Substitutions in a nanobody against a Pseudomonas transcriptional antiterminator

The target is a transcriptional antiterminator from the Pseudomonas aeruginosa group.

Target sequence, possibly one domain of the protein: MDGYRPIACDLHDYLEIACLYRYRLRLELDGDLCFEAEARTTLIQADQPGGDKAEYLEVEVDGATRLLRLDRLQSITALTEGALFRHVRLR

Starting nanobody, numbered sequentially along the chain: QVQLVESGGGLVQAGDSLTLSCAASGRSFSDYAMGWFRQHPGKEREFVASILPLFGVPYYADSVKGRFTISRDDVKNMVYLQMNSLKPEDTAVYYCAAARRGGRYITAEYYDYWGQGTQVTVSS

Co-folded model of the target and the binder:
Amino acid sequence: MDGYRPIACDLHDYLEIACLYRYRLRLELDGDLCFEAEARTTLIQADQPGGDKAEYLEVEVDGATRLLRLDRLQSITALTEGALFRHVRLR
Amino acid sequence: QVQLVESGGGLVQAGDSLTLSCAASGRSFSDYAMGWFRQHPGKEREFVASILPLFGVPYYADSVKGRFTISRDDVKNMVYLQMNSLKPEDTAVYYCAAARRGGRYITAEYYDYWGQGTQVTVSS
């Protein structure tokens, strides 16, 4: 896994909750990138053919699916009414 | 030795209630997600309910939502499944399972420990 560092397991549970209940999230990523998306699932896949695996958050934004590397997420904020958490720093 | 032992299964009639228990031993499972899966004859195990260690958040398969309630008692190392308004299609072997933290808690492959199962039979 070149450059990928897994996030803490307890922080991963926040992502699982968001995916299970399909939360709308505000996502802050490296490079000052920030946007809103609906959480779908987490998954593991190779970053390159035959390469090391990384963890991703699959989200939906504007009807399209996007994969976001978990180690590049700085924070998530649950926007869904009644969500079990609000703002969580991942890094 | 780690063990999960289910109990409380049996033969009941449609509309009845039943409580399944899962006694865990050999380690504490307070940091694990706990789940119930069931297996109908000739089919793969299917997800029924899970309860996460974070906040004790439950999650249910659509087919049981509103009828089944999962709970846990971490002091006693117990997990429960309250099954109300039982239907013949709920007939299955029910399995208790424990998943390491950080996985997907609705997918059987993420569960590391499994009980032997308890039969629930619901007659019409």

All structures here are computed rather than measured, as are the binding changes, which express how a structure prediction model rates each mutant's interface.

1. The first mutant carries T107L, in the nanobody's CDR3, where threonine makes no lasting contact with the target. Predicted affinity rises, and the mutant becomes the working design. Leucine has no steady partner either, so the contacts do not explain the gain.

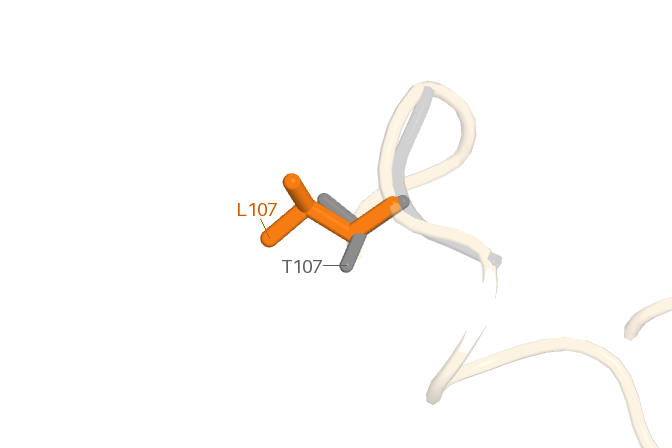
T107L, with no target residue near enough to draw; close-ups show old side chains in gray, new ones in orange and target residues in blue. Here and below, any dashes link polar atoms that lie close in one sampled model; the text goes by what most predictions agree on, which may be fewer bonds.

2. L54F/R104S alters two loops. In CDR2, L54 rests against target D13, Y14 and I17; in CDR3, R104 forms a salt bridge with target E16 and a hydrogen bond with target T41. Computed binding goes down sharply. The nanobody cannot be placed reliably, and either the added bulk or the lost charge could be responsible.

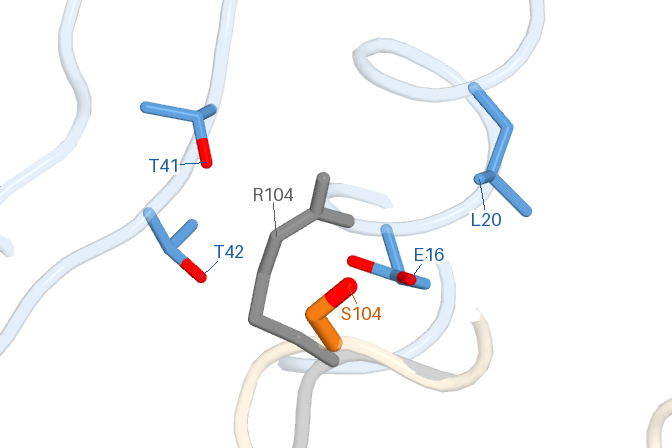
R104S, overlaid on the earlier pose, with target E16, L20, T41 and T42.

3. P58A replaces a CDR2 proline whose backbone hydrogen-bonds to target Y21. The substitution is predicted to be deleterious, and the binding mode becomes uncertain. Alanine offers the same backbone carbonyl, so the cost may lie in losing the ring that restrains the loop.

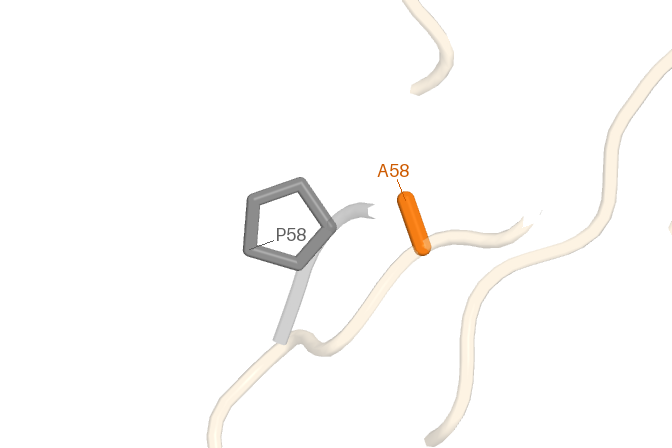
P58A, with no target residue close enough to show.

4. L54Y/Y105H changes the leucine lying against target D13, Y14 and I17, along with a CDR3 tyrosine that hydrogen-bonds to target D13 and, through its backbone, to E16. The result is a large predicted loss, with no dependable pose. Tyrosine may crowd position 54 and histidine may fall short of D13, but the effects cannot be separated.

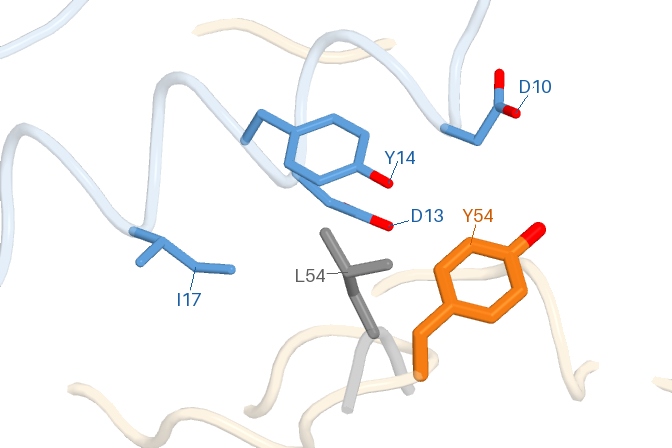
L54Y beside target D10, D13, Y14 and I17.

5. In V57L/G103P, the CDR2 valine starts among target I17, Y21 and L84, while the CDR3 glycine only grazes target H12 and E16. The pair is predicted to be neutral and is not kept. The nanobody shifts, bringing L57 against target E16 and I17, and P103 against target I44 and E55. Binder A33 and P53 reach target C9, while P58 loses its bond to target Y21 and Y59 leaves target L20, so gains and losses may cancel.

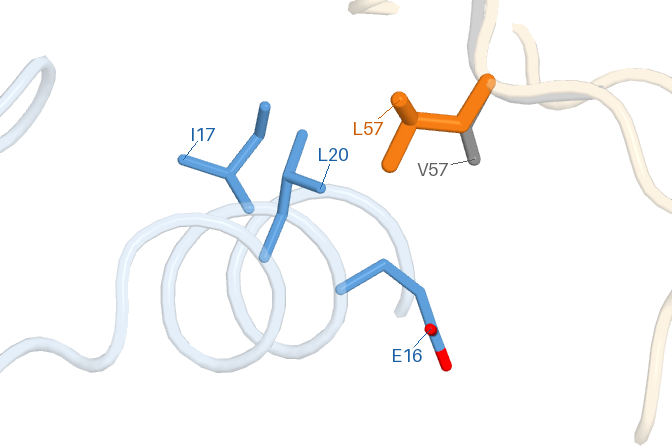
V57L with target E16, I17 and L20, the old binder overlaid on the new pose.

6. V57P/R101S replaces the same valine and a CDR3 arginine that touches target C9 and D10 and forms a salt bridge with D13. The modelled interface deteriorates severely, leaving no trustworthy contacts. Serine cannot pair with an acidic patch as arginine does, and proline may distort CDR2; either could account for the result.

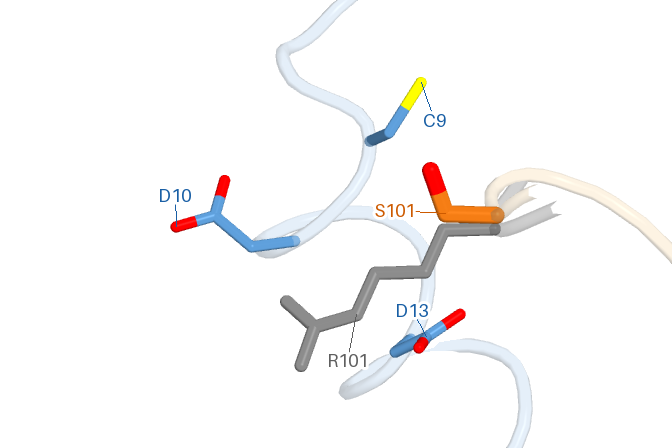
R101S, overlaid on the earlier pose, with target C9, D10 and D13.

7. G102D/R104N lies wholly in CDR3. G102 brushes target C9, H12, D13 and E55, and R104 bonds to target E16 and T41. Predicted affinity falls steeply, and no clear binding mode emerges. Adding an acid and removing a base probably suits this acidic surface poorly, though neither substitution is tested alone.

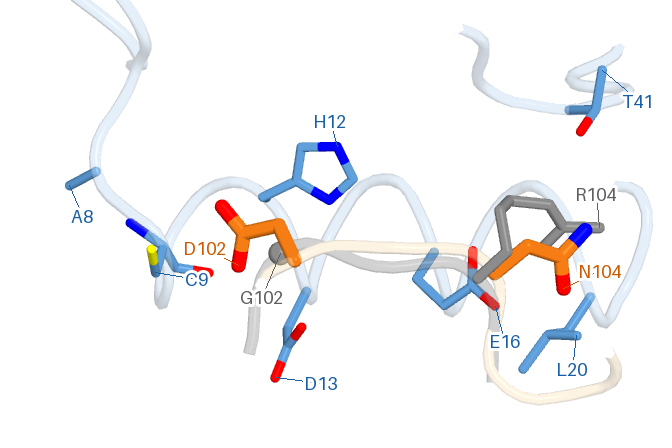
G102D/R104N, overlaid on the earlier pose, near target C9, H12, D13, E16 and T41.

8. F55V removes a CDR2 ring that lies against target Y14 and L84. This single substitution brings a large predicted loss and an unreliable pose. Valine is still hydrophobic, which suggests that the site needs the reach or flat face of phenylalanine.

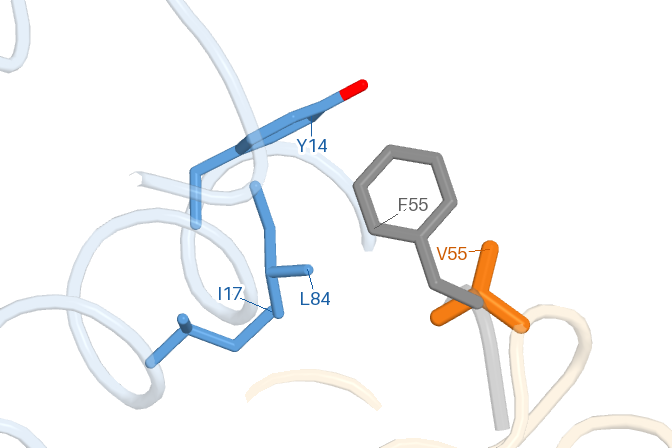
F55V, overlaid on the earlier pose, with target Y14, I17 and L84.

9. Y59F/Y105W exchanges two tyrosines: Y59 of CDR2 covers target L20 and Y21, and Y105 bonds to target D13 and E16. Computed binding goes down, and the new contacts are uncertain. Both positions stay aromatic but lose a hydroxyl. Disruption of the bond to D13 is a plausible cause, though it is not isolated.

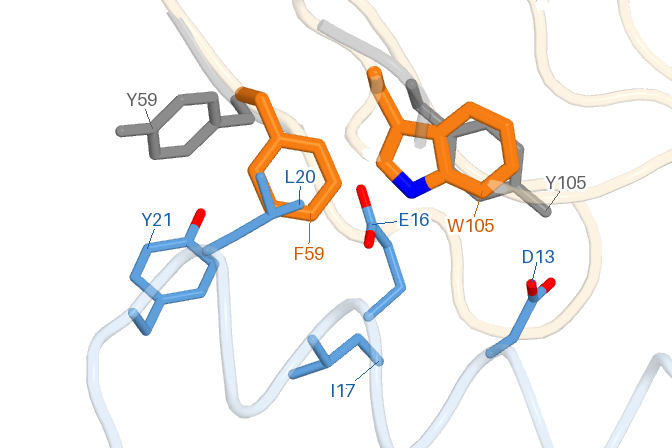
Y59F/Y105W, overlaid on the earlier pose, with target D13, E16, L20 and Y21.

10. L54F now appears alone, at the leucine touching target D13, Y14 and I17. It is predicted to be strongly deleterious, with no credible placement of the nanobody. A rigid ring probably fits poorly so close to the target helix. This substitution could explain mutant 2 by itself, leaving the effect of R104S unknown.

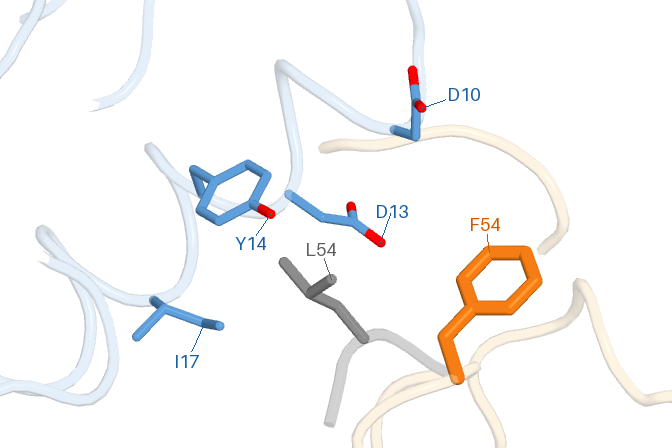
L54F, overlaid on the earlier pose, with target D10, D13, Y14 and I17.

11. Y59N/G103K replaces the tyrosine over target L20 and Y21 and the glycine near target H12 and E16. Predicted affinity is about unchanged, and the working design stays as it is. N59 still touches L20, K103 finds no steady partner, and binder F55 gains target I17. The bond from P58 to target Y21 and the salt bridge from R104 to target E16 disappear, suggesting that neither is indispensable.

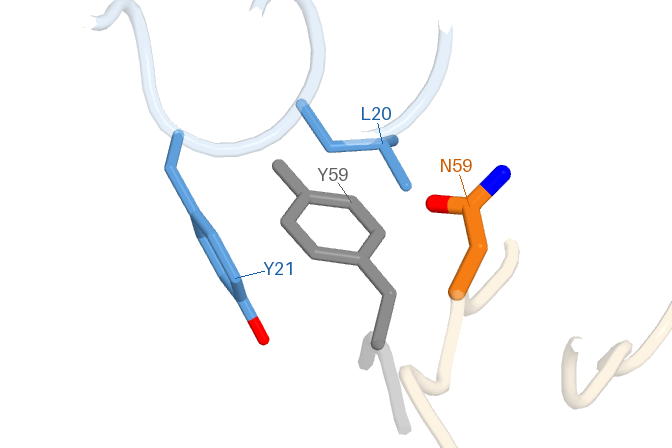
Y59N beside target L20 and Y21.

12. V57G removes the side chain nestled among target I17, Y21 and L84. Computed binding drops far below that of the working design, and the pose is unresolved. Glycine probably leaves this hydrophobic patch uncovered and loosens CDR2 as well.

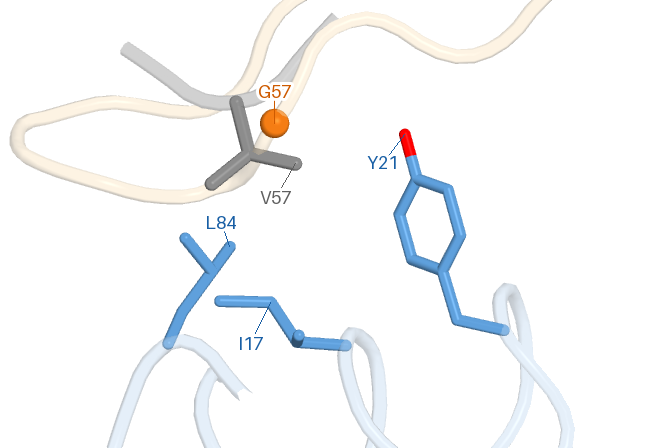
V57G, overlaid on the earlier pose, with target I17, Y21 and L84.

13. R101D reverses the charge of the residue that touches target C9 and D10 and pairs with D13. A large predicted loss follows. No reliable structure shows the cause, but a carboxylate facing two target aspartates would be expected to turn attraction into repulsion.

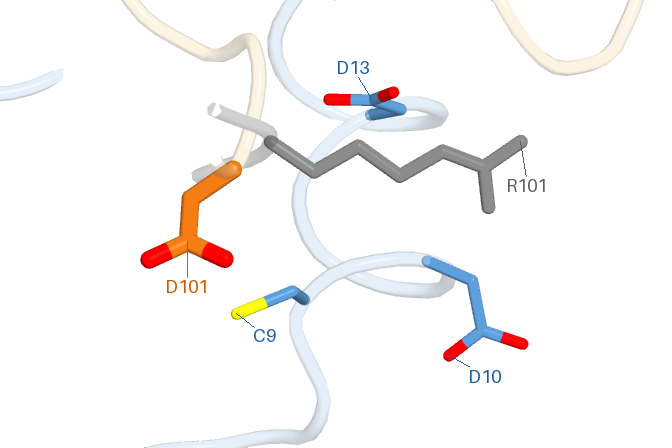
R101D, overlaid on the earlier pose, with target C9, D10 and D13.

14. R104H replaces the arginine that lies along target E16, pairs with its charge and hydrogen-bonds to target T41. The modelled interface deteriorates, and the placement is doubtful. Histidine is shorter and mostly uncharged, so it may be unable to replace those contacts in this background.

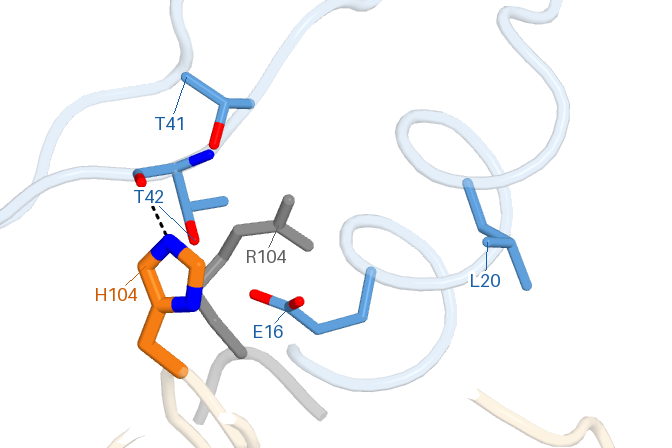
R104H beside target E16, L20, T41 and T42.

15. L52I moves the branch point of a CDR2 side chain that touches target I17. The result is a predicted gain, and L52I joins T107L in the working design. Isoleucine reaches target L20 as well as I17. Better coverage of this hydrophobic helix face may outweigh the packing lost between R101 and target C9 and between R104 and target E16.

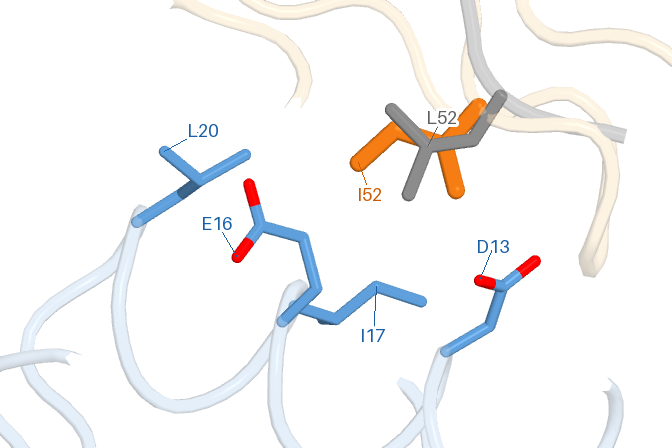
L52I beside target D13, E16, I17 and L20.

16. R104H returns in the new working design, where arginine still bonds to target E16 and T41. This time it is predicted to be neutral, and it is not carried forward. Histidine hydrogen-bonds to target E16 and T42 and rests against T42, while binder I52 loses target L20. The new bonds may offset the missing salt bridge. As mutant 14 shows by comparison, a substitution's effect can depend on its background.

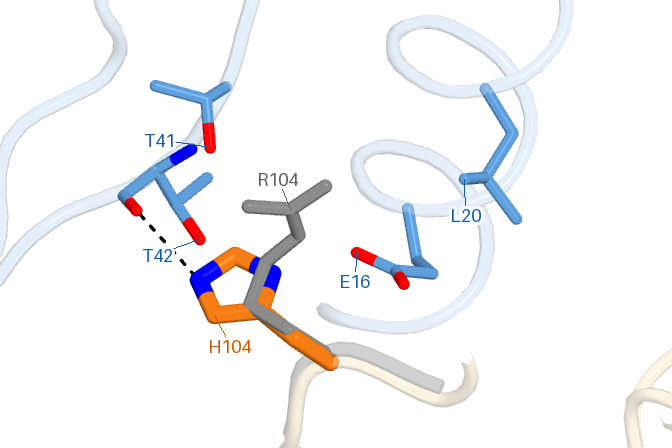
R104H with target E16, L20, T41 and T42.

17. R104Y puts a larger ring in place of that arginine and its bonds to target E16 and T41. Predicted affinity falls. Tyrosine only skims target E16 and T42. Although R101 regains target C9, I52 loses target L20, Y59 loses target Y21, and Y105 loses its backbone bond to E16. The ring seems to unsettle the interface without supplying hydrogen bonds of its own.

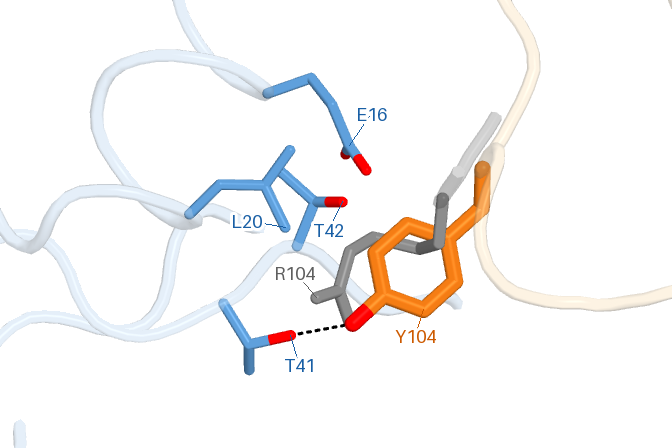
R104Y beside target E16, L20, T41 and T42.

18. G102L/I106W enlarges two CDR3 residues: the glycine close to target C9, H12 and D13, and an isoleucine touching target L20. Computed binding goes down heavily, with no convincing pose. Crowding against the target helix is a likely reason, and it could arise at either position.

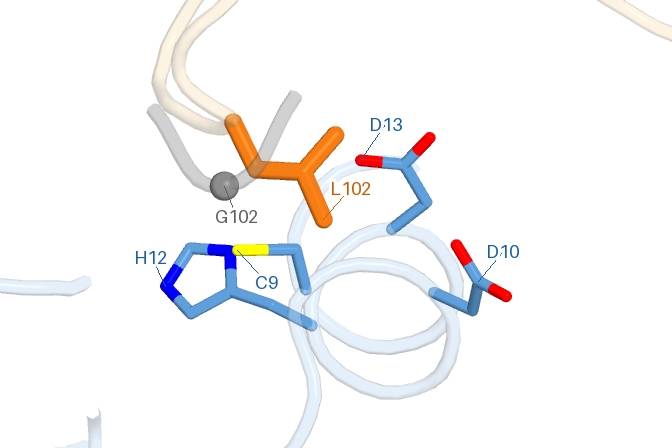
G102L, overlaid on the earlier pose, with target C9, D10, H12 and D13.

19. I52V/G56N changes the isoleucine on target I17 and L20 and a CDR2 glycine with no regular target contact. The modelled interface improves, and both substitutions enter the working design. V52 touches target D13 and I17, N56 has no steady partner, and the backbone of binder L54 gains a hydrogen bond to D13. The smaller valine may let the loop settle closer, or asparagine may reshape it; neither can be credited alone.

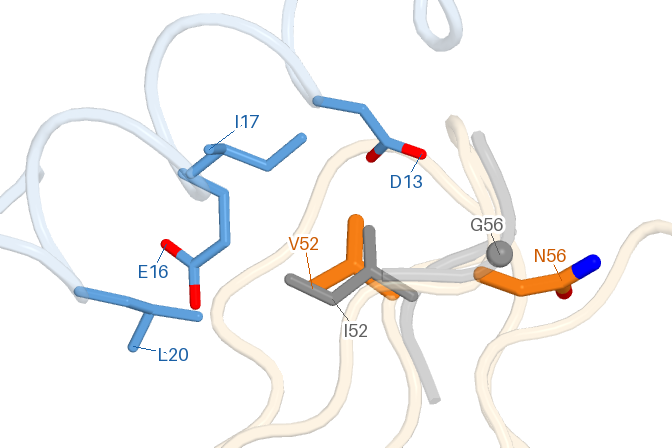
I52V/G56N beside target D13, E16, I17 and L20.

The best design overall is I52V/G56N/T107L. It represents a large predicted gain over the start, and its interface is modelled with moderate confidence.

Final sequence: QVQLVESGGGLVQAGDSLTLSCAASGRSFSDYAMGWFRQHPGKEREFVASIVPLFNVPYYADSVKGRFTISRDDVKNMVYLQMNSLKPEDTAVYYCAAARRGGRYILAEYYDYWGQGTQVTVSS

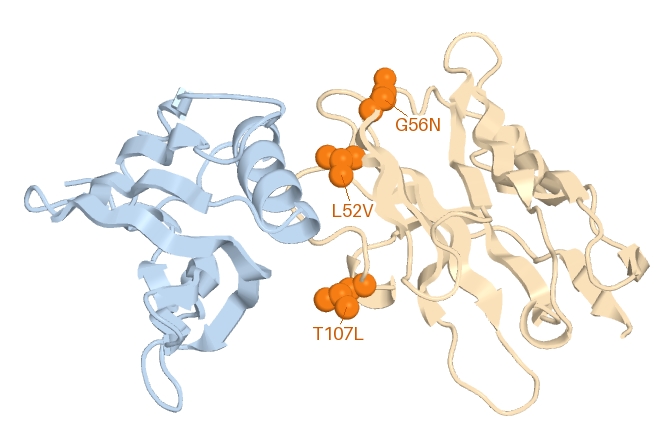
The final complex, with the target in pale blue, the binder in pale orange and side chains that differ from the start as orange spheres.

The predictions favor a binder that matches two kinds of surface on this target. CDR2 covers the hydrophobic patch of target Y14, I17, L20, Y21 and L84. Here the preference is for a compact beta-branched residue at binder position 52, leucine at 54, an aromatic ring at 55, an aliphatic side chain at 57 and proline at 58. Binder Y59 also lies on this patch but appears more replaceable.

CDR3 meets the acidic stretch of target D10, D13 and E16. The predictions favor a positive charge at binder position 101 and a hydrogen-bonding residue at 104, namely arginine or, in one background, histidine. They also support keeping G102 and Y105, though that evidence comes only from double mutants.

The changes to avoid, on these predictions, are an aromatic ring at binder position 54, a trimmed side chain at 55 or 57, alanine at 58, tyrosine at 104 and a negative charge facing the target's aspartates.